# Editing a minibinder against a bacterial OmpA-like domain

The starting design was a 65-residue minibinder that laid its first and third helices against a bacterial OmpA-like domain-containing protein. All structures and outcomes here were computed, not measured in an assay.

Target sequence: MLRRALQQMVFFDYDMSEIRDDAASALRAKVDILRASPKVQLRIEGHADERGSTEYNLALGNRRAVAVRDFLTGFGLSESRFSVVSFGEERPLESGSDESAWSRNRRGQFVITAGANAINPGN

Starting design: MSLLKKMHKLFQRVEKAGNMSPEDKKEFRALLREYKRLVKNGELSRNKAFIAKYILRYYYKKYLQ

Here is the predicted structure of the unmutated complex.
Amino acid sequence: MLRRALQQMVFFDYDMSEIRDDAASALRAKVDILRASPKVQLRIEGHADERGSTEYNLALGNRRAVAVRDFLTGFGLSESRFSVVSFGEERPLESGSDESAWSRNRRGQFVITAGANAINPGN
Amino acid sequence: MSLLKKMHKLFQRVEKAGNMSPEDKKEFRALLREYKRLVKNGELSRNKAFIAKYILRYYYKKYLQ
Repeated sequence: MLRRALQQMVFFDYDMSEIRDDAASALRAKVDILRASPKVQLRIEGHADERGSTEYNLALGNRRAVAVRDFLTGFGLSESRFSVVSFGEERPLESGSDESAWSRNRRGQFVITAGANAINPGN
Repeated sequence: MSLLKKMHKLFQRVEKAGNMSPEDKKEFRALLREYKRLVKNGELSRNKAFIAKYILRYYYKKYLQ
């Protein structure tokens, strides 16, 4: 489903905001859909695992969300289609103090904020 | 204007047109030279360098190969 592709999360390595190759592939798929769906707007939510201070992780989450936005807009998509927010460590996807939880919490998450009923297939 | 901002403007225009004109190709080749210079001089963050490399490779394969 095209909605699922737009909402597919991307994941980061520990303490990094670099976009991984698998994340780049997922983001690339969103670019095609977003081009075909000009009414769609997304909120990009950046997250970190629990390790580190709250302030550090808020900044890390922001860097992750900004990297995702920069990737998408680098293909020529308007910045006005994207909002960026960081939740740091405060909205874990999975609870736990081990790598299985941490790897799932180091993520960029996507919320469709407009145009959910006007999603079209990309090229 | 930063490399990523220049890329944004060029590729927005290219995607709107559905093609890369001779002038667009000239501008694209200038962006490739700027990318290489910025990387050599350490003037791009790791994130910006990865993003630029990925997108420049994508458009190079699509329109210049």

On the binder's third helix, F50, I51, Y54, I55, Y58 and Y59 covered a largely hydrophobic target surface that included I19, A24, F71 and F75. Binder R46 and N47 met the target loop around E18. The first helix ran past target D70, T73 and G76 and made salt bridges to target E79 and R35.

A script chose the changes, applying them each time to the current lead, the best design so far. At first, that was the starting design.

## R46E

Binder R46, on the third helix, lay against target E18 and formed a salt bridge with it. Placed in the current lead, R46E seemed unfavorable to predicted binding and was dropped.

E46 still touched target E18, but now two negative charges sat together, a likely source of repulsion. Binder N47 also lost its hydrogen bond to the E18 backbone, and binder I51 lost contact with target A67.

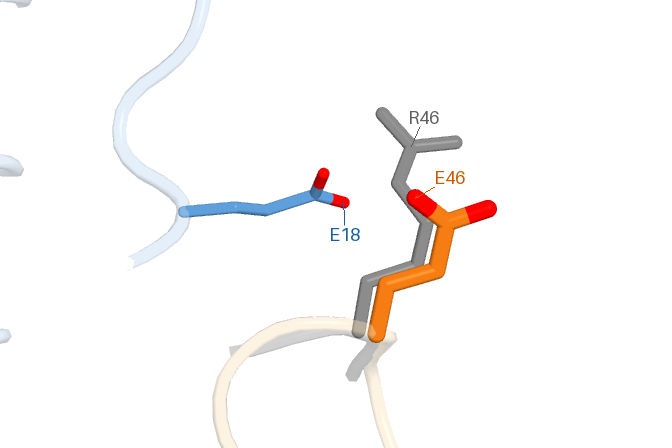
R46E beside target E18, with the old side chain in gray, the new one in orange and the target residue in blue. Throughout, dashed lines are the polar contacts of just the one model drawn; the description keeps to bonds found in a majority of the models.

## L4I+Q12M+E15Y+N47R

Binder L4 touched target D70, Q12 hydrogen-bonded to the backbone of target G76, E15 paired with target R35, and N47 hydrogen-bonded to target S17 and E18. Against the current lead, L4I+Q12M+E15Y+N47R was predicted to give a far poorer binder.

The design could not be placed reliably on the target and was discarded. Removing several polar contacts at once may have been too costly, but no single change could be blamed.

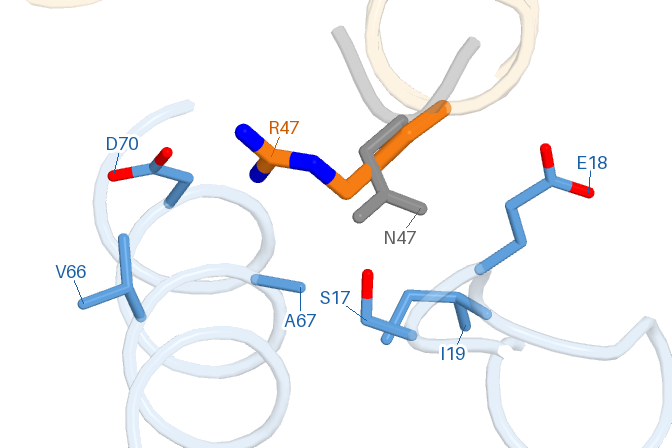
N47R with target S17, E18, I19, V66, A67 and D70.

## F11M

Binder F11, on the first helix, only grazed target G74, F75 and G76. The computed verdict on F11M was reduced binding, so phenylalanine stayed.

M11 settled against target F75, while binder H8 lost its hydrogen bond to the backbone of target L77. The contacts gave no clear explanation, though the rigid ring may have helped brace neighboring side chains.

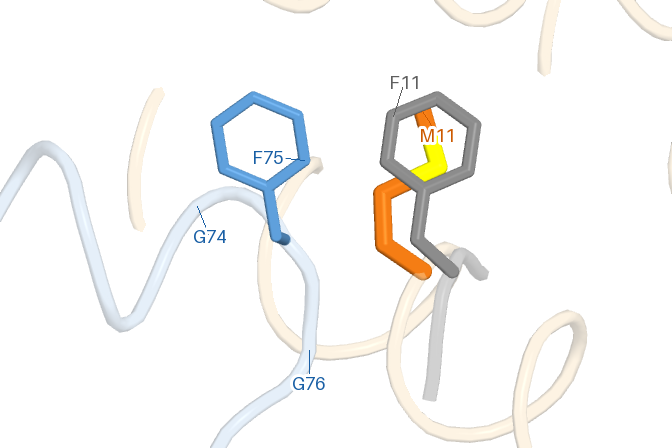
F11M beside target G74, F75 and G76.

## F11L+I51Y+I55M+Y58R

Binder F11 skimmed target G74 to G76, and I51 nestled among target I19, A67, D70 and F71. Binder I55 and Y58 shared target F75 and touched target G74 and R28, respectively. With F11L+I51Y+I55M+Y58R present, the binder's hold was expected to loosen greatly, and the lead stood.

No dependable pose emerged. A bulky tyrosine and a new charge plausibly disrupted the hydrophobic face, though their effects could not be separated from the rest.

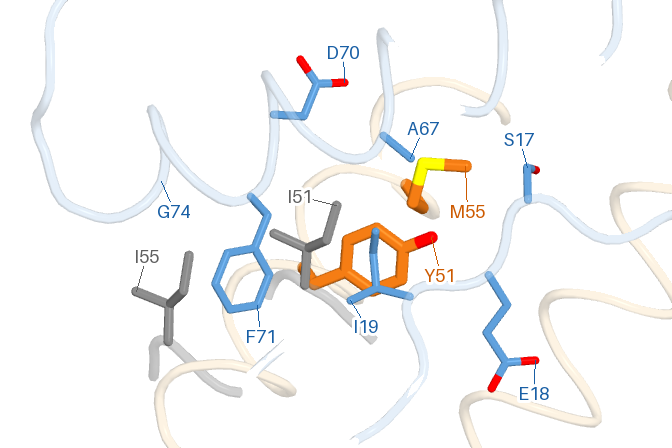
I51Y+I55M among target residues including I19, A67, D70, F71 and G74.

## H8Y

Binder H8 rested on target G76 and hydrogen-bonded to the target backbone at T73 and L77. Per the model, H8Y probably impaired recognition of the target, and it was not kept.

Y8 lay along target G76, L77 and S78 without either hydrogen bond. The larger ring probably suited this exposed backbone poorly, covering it without offering a well-placed polar partner.

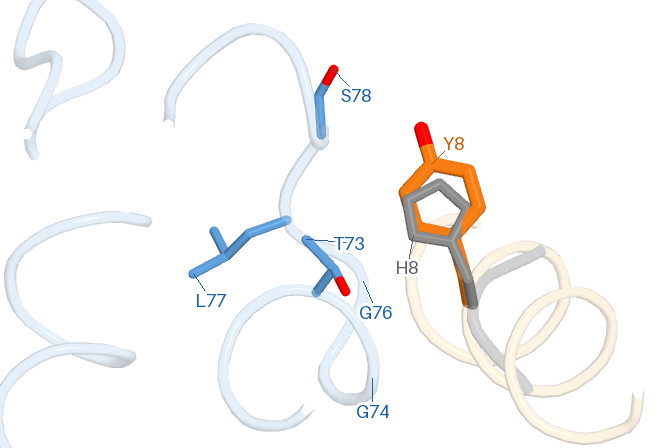
H8Y with target T73, G74, G76, L77 and S78.

## K26E+N47D+I51S+I55M

Binder K26, on the second helix, had no lasting target contact. Binder N47 bonded to target S17 and E18, I51 sat between target I19 and F71, and I55 covered target G74 and F75. For K26E+N47D+I51S+I55M, predicted affinity fell far below that of the current lead, which stayed.

The binder's placement was uncertain. Serine may have left a hydrophobic gap, and aspartate may have repelled target E18.

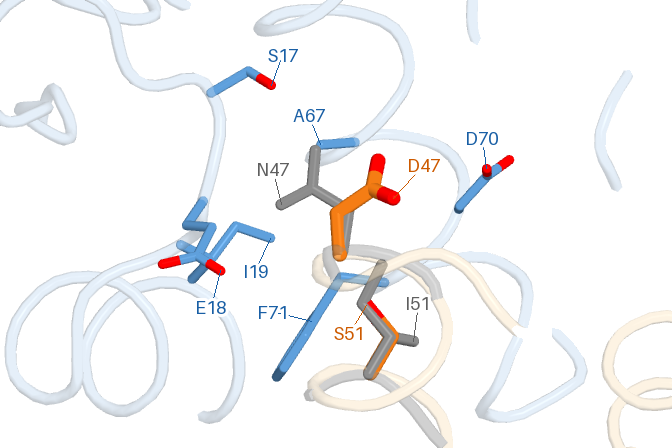
N47D+I51S laid onto the earlier design's pose, near target S17, E18, I19, A67, D70 and F71.

## E15L+N47D+F50H+Y54A

Binder E15 paired with target R35, and N47 bonded to target S17 and E18. Binder F50 covered target I19 and A24, while Y54 spanned target A24, R28, F71 and F75. In the prediction, E15L+N47D+F50H+Y54A appeared strongly unfavorable to binding and was set aside.

There was no trustworthy complex to inspect. Giving up a salt bridge together with much of the aromatic surface was a plausible cause.

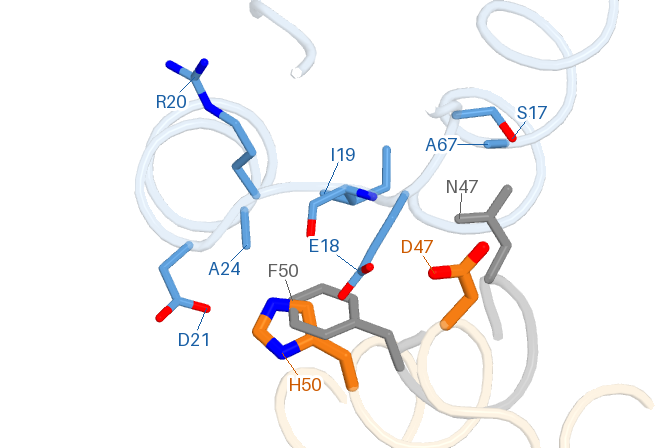
N47D+F50H near target residues including S17, E18, I19 and A24.

## H8I+E15Y+F50Y+I55Y

Binder H8 bonded to the target backbone at T73 and L77, and E15 paired with target R35. Binder F50 touched target I19 and A24, and I55 touched target G74 and F75. H8I+E15Y+F50Y+I55Y was predicted to leave the binder much weaker than the current lead, and it went no further.

The model found no convincing arrangement. Lost polar contacts and crowding by tyrosine near target G74 could both have contributed.

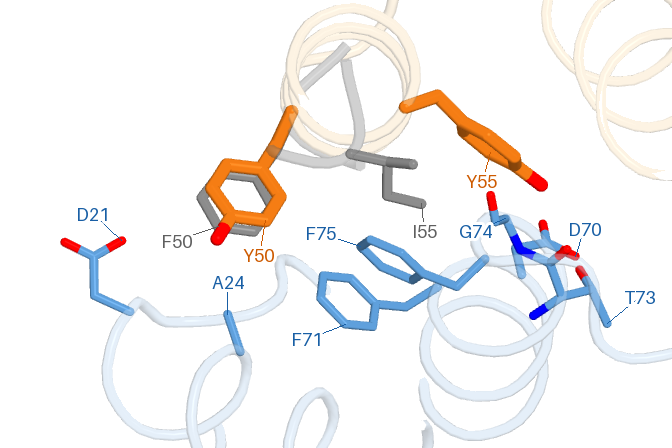
F50Y+I55Y with target residues including D21, A24, F71, G74 and F75.

## K5R

Binder K5, early in the first helix, formed a salt bridge with target E79. The verdict on K5R was essentially unchanged predicted binding, so the lead kept lysine.

R5 preserved the charge but made no persistent target contact. That suggested the salt bridge was worth little, as is common for charge pairs exposed to water.

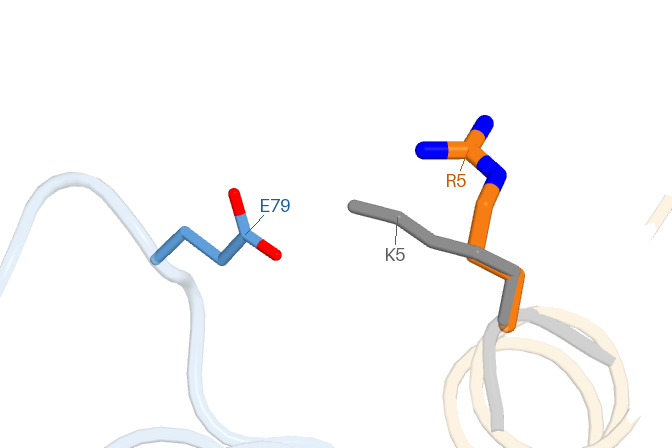
K5R and target E79.

## N47Y

Binder N47 hydrogen-bonded to target S17 and to the backbone of S17 and E18, and it also leaned on E18. Provided N47Y was present, the binder's hold was expected to tighten. This design became the current lead.

Y47 gave up those bonds but still touched target E18, reached target A67 and D70, and hydrogen-bonded to D70. Binder I51 lost contact with A67. The ring's reach to the target helix may have more than repaid the lost loop bonds.

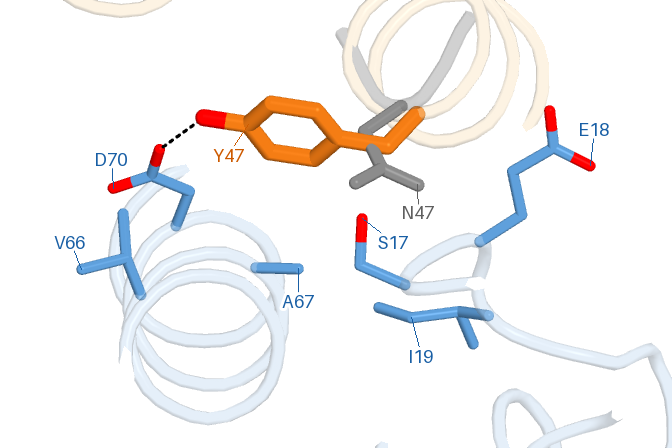
N47Y with target S17, E18, I19, V66, A67 and D70.

## M7V+Y47P+F50I+Y54R

Binder M7 brushed target G74, and Y47 bridged target E18, A67 and D70. Binder F50 and Y54 together covered target I19, A24, R28, F71 and F75. Per the model, M7V+Y47P+F50I+Y54R probably impaired recognition severely, leaving the N47Y design in the lead.

V7 remained marginal, P47 touched target S17 and E18, and I50 shifted to E18. R54 paired with target D21 and still met target A24 and F71, but not R28 or F75. Binder H8 lost its bond to target L77, while binder R46 regained a salt bridge to E18. The added charge pairs apparently could not offset lost aromatic packing or a proline in the helix.

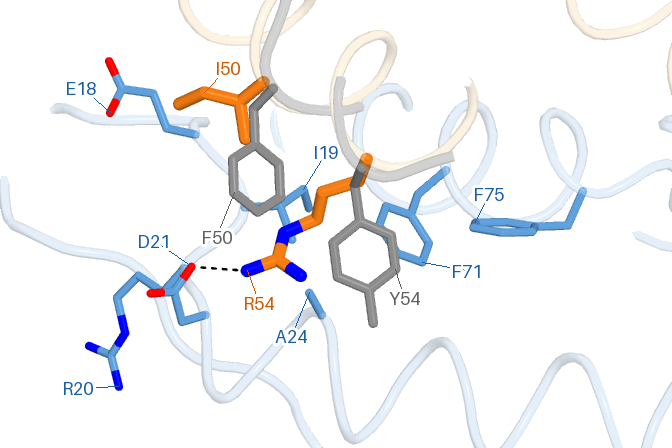
F50I+Y54R with target residues including E18, I19, D21, A24, F71 and F75.

## I51L

In the current lead, binder I51 fitted against target I19, D70 and F71. With I51L on the binder, predicted affinity decreased sharply, and isoleucine was retained.

L51 kept target D70 and F71 but not I19, and binder H8 lost its bond to the backbone of target L77. These modest shifts hardly explained so large a drop. Because leucine and isoleucine differ only in branching, the site probably selected for shape as well as hydrophobicity.

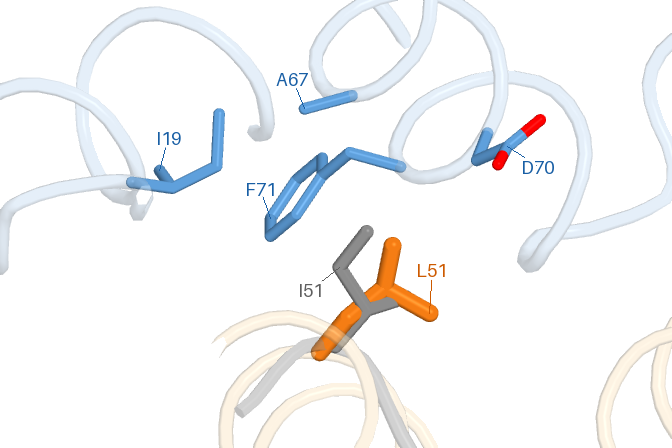
I51L among target I19, A67, D70 and F71.

## L4A+M7H+R46Y+I51Q

Binder L4 touched target D70, M7 grazed target G74, R46 lay on target E18, and I51 met target I19, D70 and F71. Placed in the current lead, L4A+M7H+R46Y+I51Q seemed highly unfavorable to modelled binding and was rejected.

Its position on the target was unresolved. Polar glutamine at the sensitive binder position 51 was a reasonable suspect, although this design did not isolate it.

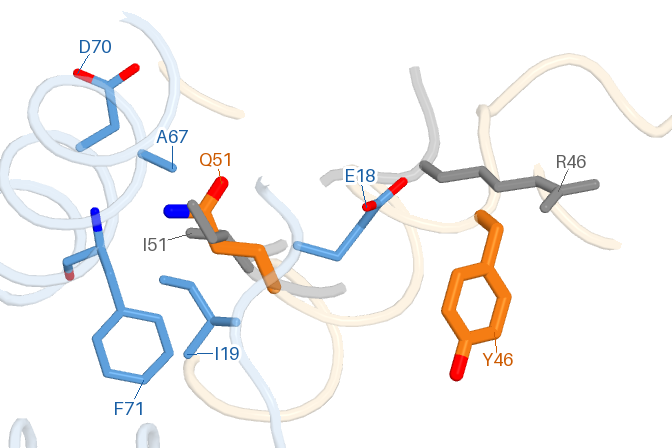
R46Y+I51Q with target E18, I19, A67, D70 and F71.

## H8S+F28L+Y47S+K53R

Binder H8 touched target G76 and bonded to the target backbone at T73 and L77, while Y47 contacted target E18, A67 and D70. Binder F28 and K53, on the second and third helices, made no regular target contact. Against the current lead, H8S+F28L+Y47S+K53R was predicted to make a better binder, and all four changes were carried forward.

S8 kept the bond to target T73, S47 touched only target E18, and binder I51 regained target A67. L28 and R53 stayed out of steady contact. The small serines may have let the helices seat more comfortably, but the other changes could have helped indirectly, so the credit belonged to the set.

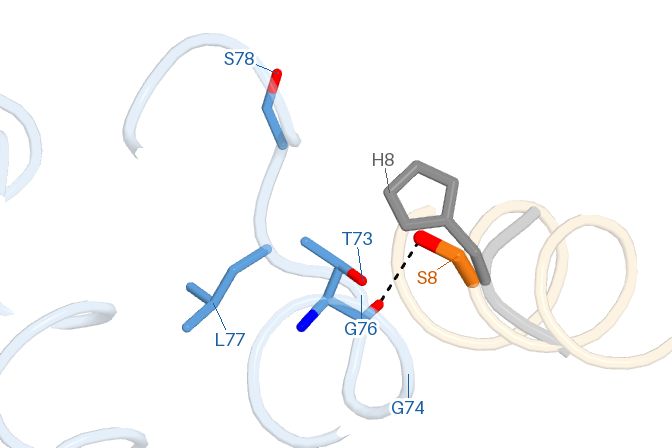
H8S with target T73, G74, G76, L77 and S78.

## Y58F

Binder Y58 rested against target R28 and F75. The model's verdict on Y58F was about the same binding, and the lead kept tyrosine.

F58 touched the same target residues. The aromatic ring therefore appeared to do the work, with little help from the hydroxyl.

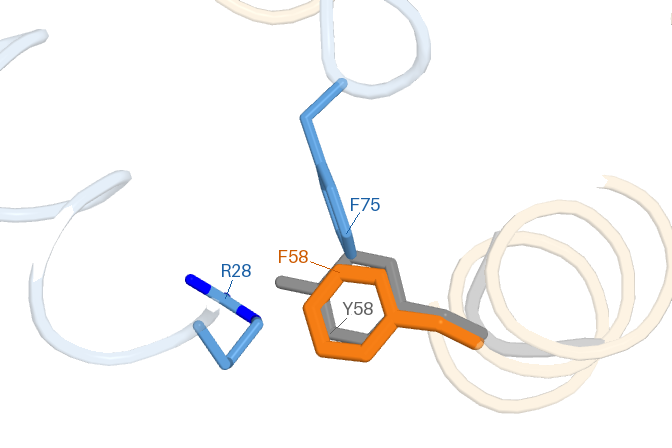
Y58F beside target R28 and F75.

## S47T

Binder S47 sat against target E18. With S47T in place, the binder's grip was expected to stay roughly level, so serine remained.

T47 touched target A67 instead. Its extra methyl group seemingly traded one small contact for another of similar value.

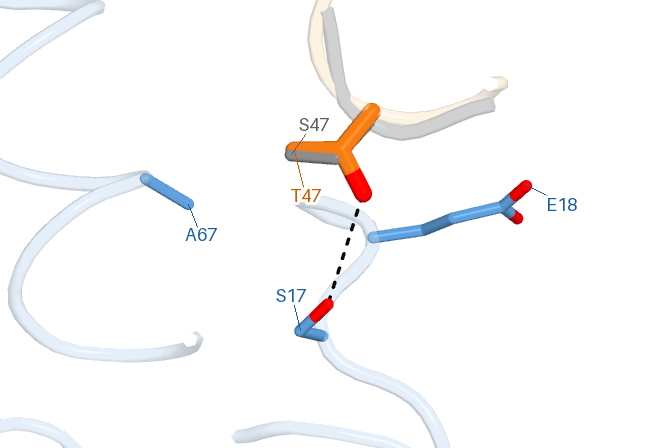
S47T with target S17, E18 and A67.

## K5R+S8Q+R46E+I55P

In the current lead, binder K5 had no stable target partner, S8 bonded to the backbone of target T73, R46 paired with target E18, and I55 covered target G74 and F75. Per the model, K5R+S8Q+R46E+I55P probably weakened recognition greatly, and it was not adopted.

R5 formed a salt bridge with target E79, Q8 touched T73 without the hydrogen bond, and E46 put a negative charge near E18. P55 still met G74 and F75, and binder Y59 gained a bond to the F75 backbone. Binder L4 and S47 lost target D70 and E18, respectively. Charge repulsion and a proline-strained helix likely outweighed the gains.

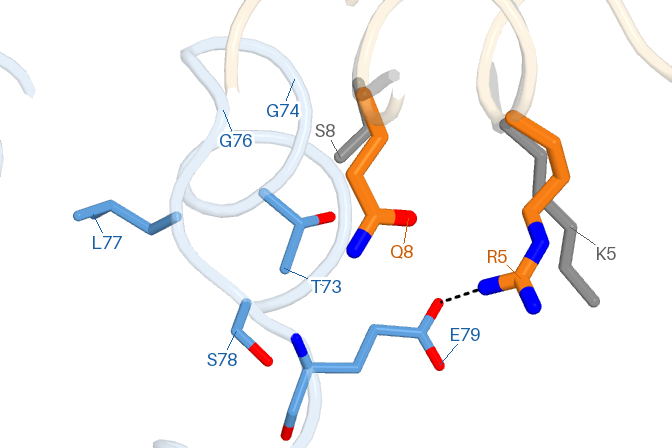
K5R+S8Q with target residues including T73, G76, L77 and E79.

## The final design

The best design overall was H8S+F28L+N47S+K53R relative to the start. It was predicted to bind far better than the starting design, and its interface was modelled with confidence.

Final design: MSLLKKMSKLFQRVEKAGNMSPEDKKELRALLREYKRLVKNGELSRSKAFIARYILRYYYKKYLQ

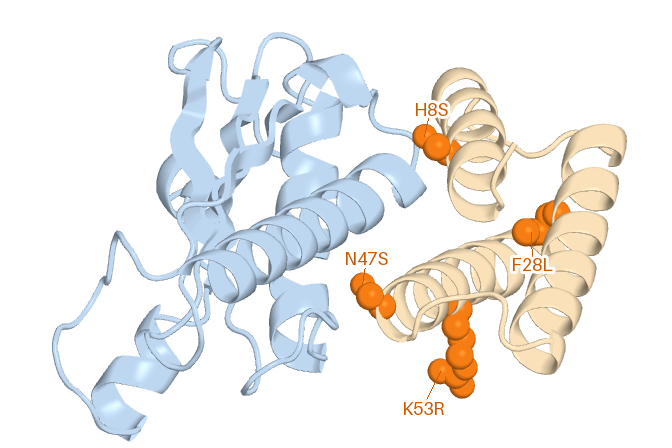
The whole final complex, with the target in pale blue, the binder in pale orange and side chains that differ from the start as orange spheres.

## What this target wants from a binder

The predictions favored a hydrophobic third helix, with binder F50, I51, Y54, I55, Y58 and Y59 covering the target from I19 and A24 across to F71 and F75. Isoleucine at binder position 51 was the clearest preference, since even leucine fared far worse. Either tyrosine or phenylalanine served at 58. The case for aromatic rings at 50 and 54 and isoleucine at 55 was less direct, because those positions changed only in combinations.

Around that core, the predictions favored a positive residue at binder position 46 facing target E18, and phenylalanine over methionine at 11. Binder position 47 was adaptable: tyrosine beat asparagine, and serine and threonine were about equal in the final background. At binder position 8, the leads used histidine or serine to hydrogen-bond to the backbone of target T73. The final design also kept binder E15 paired with target R35, whereas a salt bridge to target E79 looked dispensable.

The predictions argued against a negative charge beside target E18, tyrosine at binder position 8 and any of the tested replacements for binder I51. Designs that put proline in the third helix or replaced several of its hydrophobic contact residues at once all fared far worse.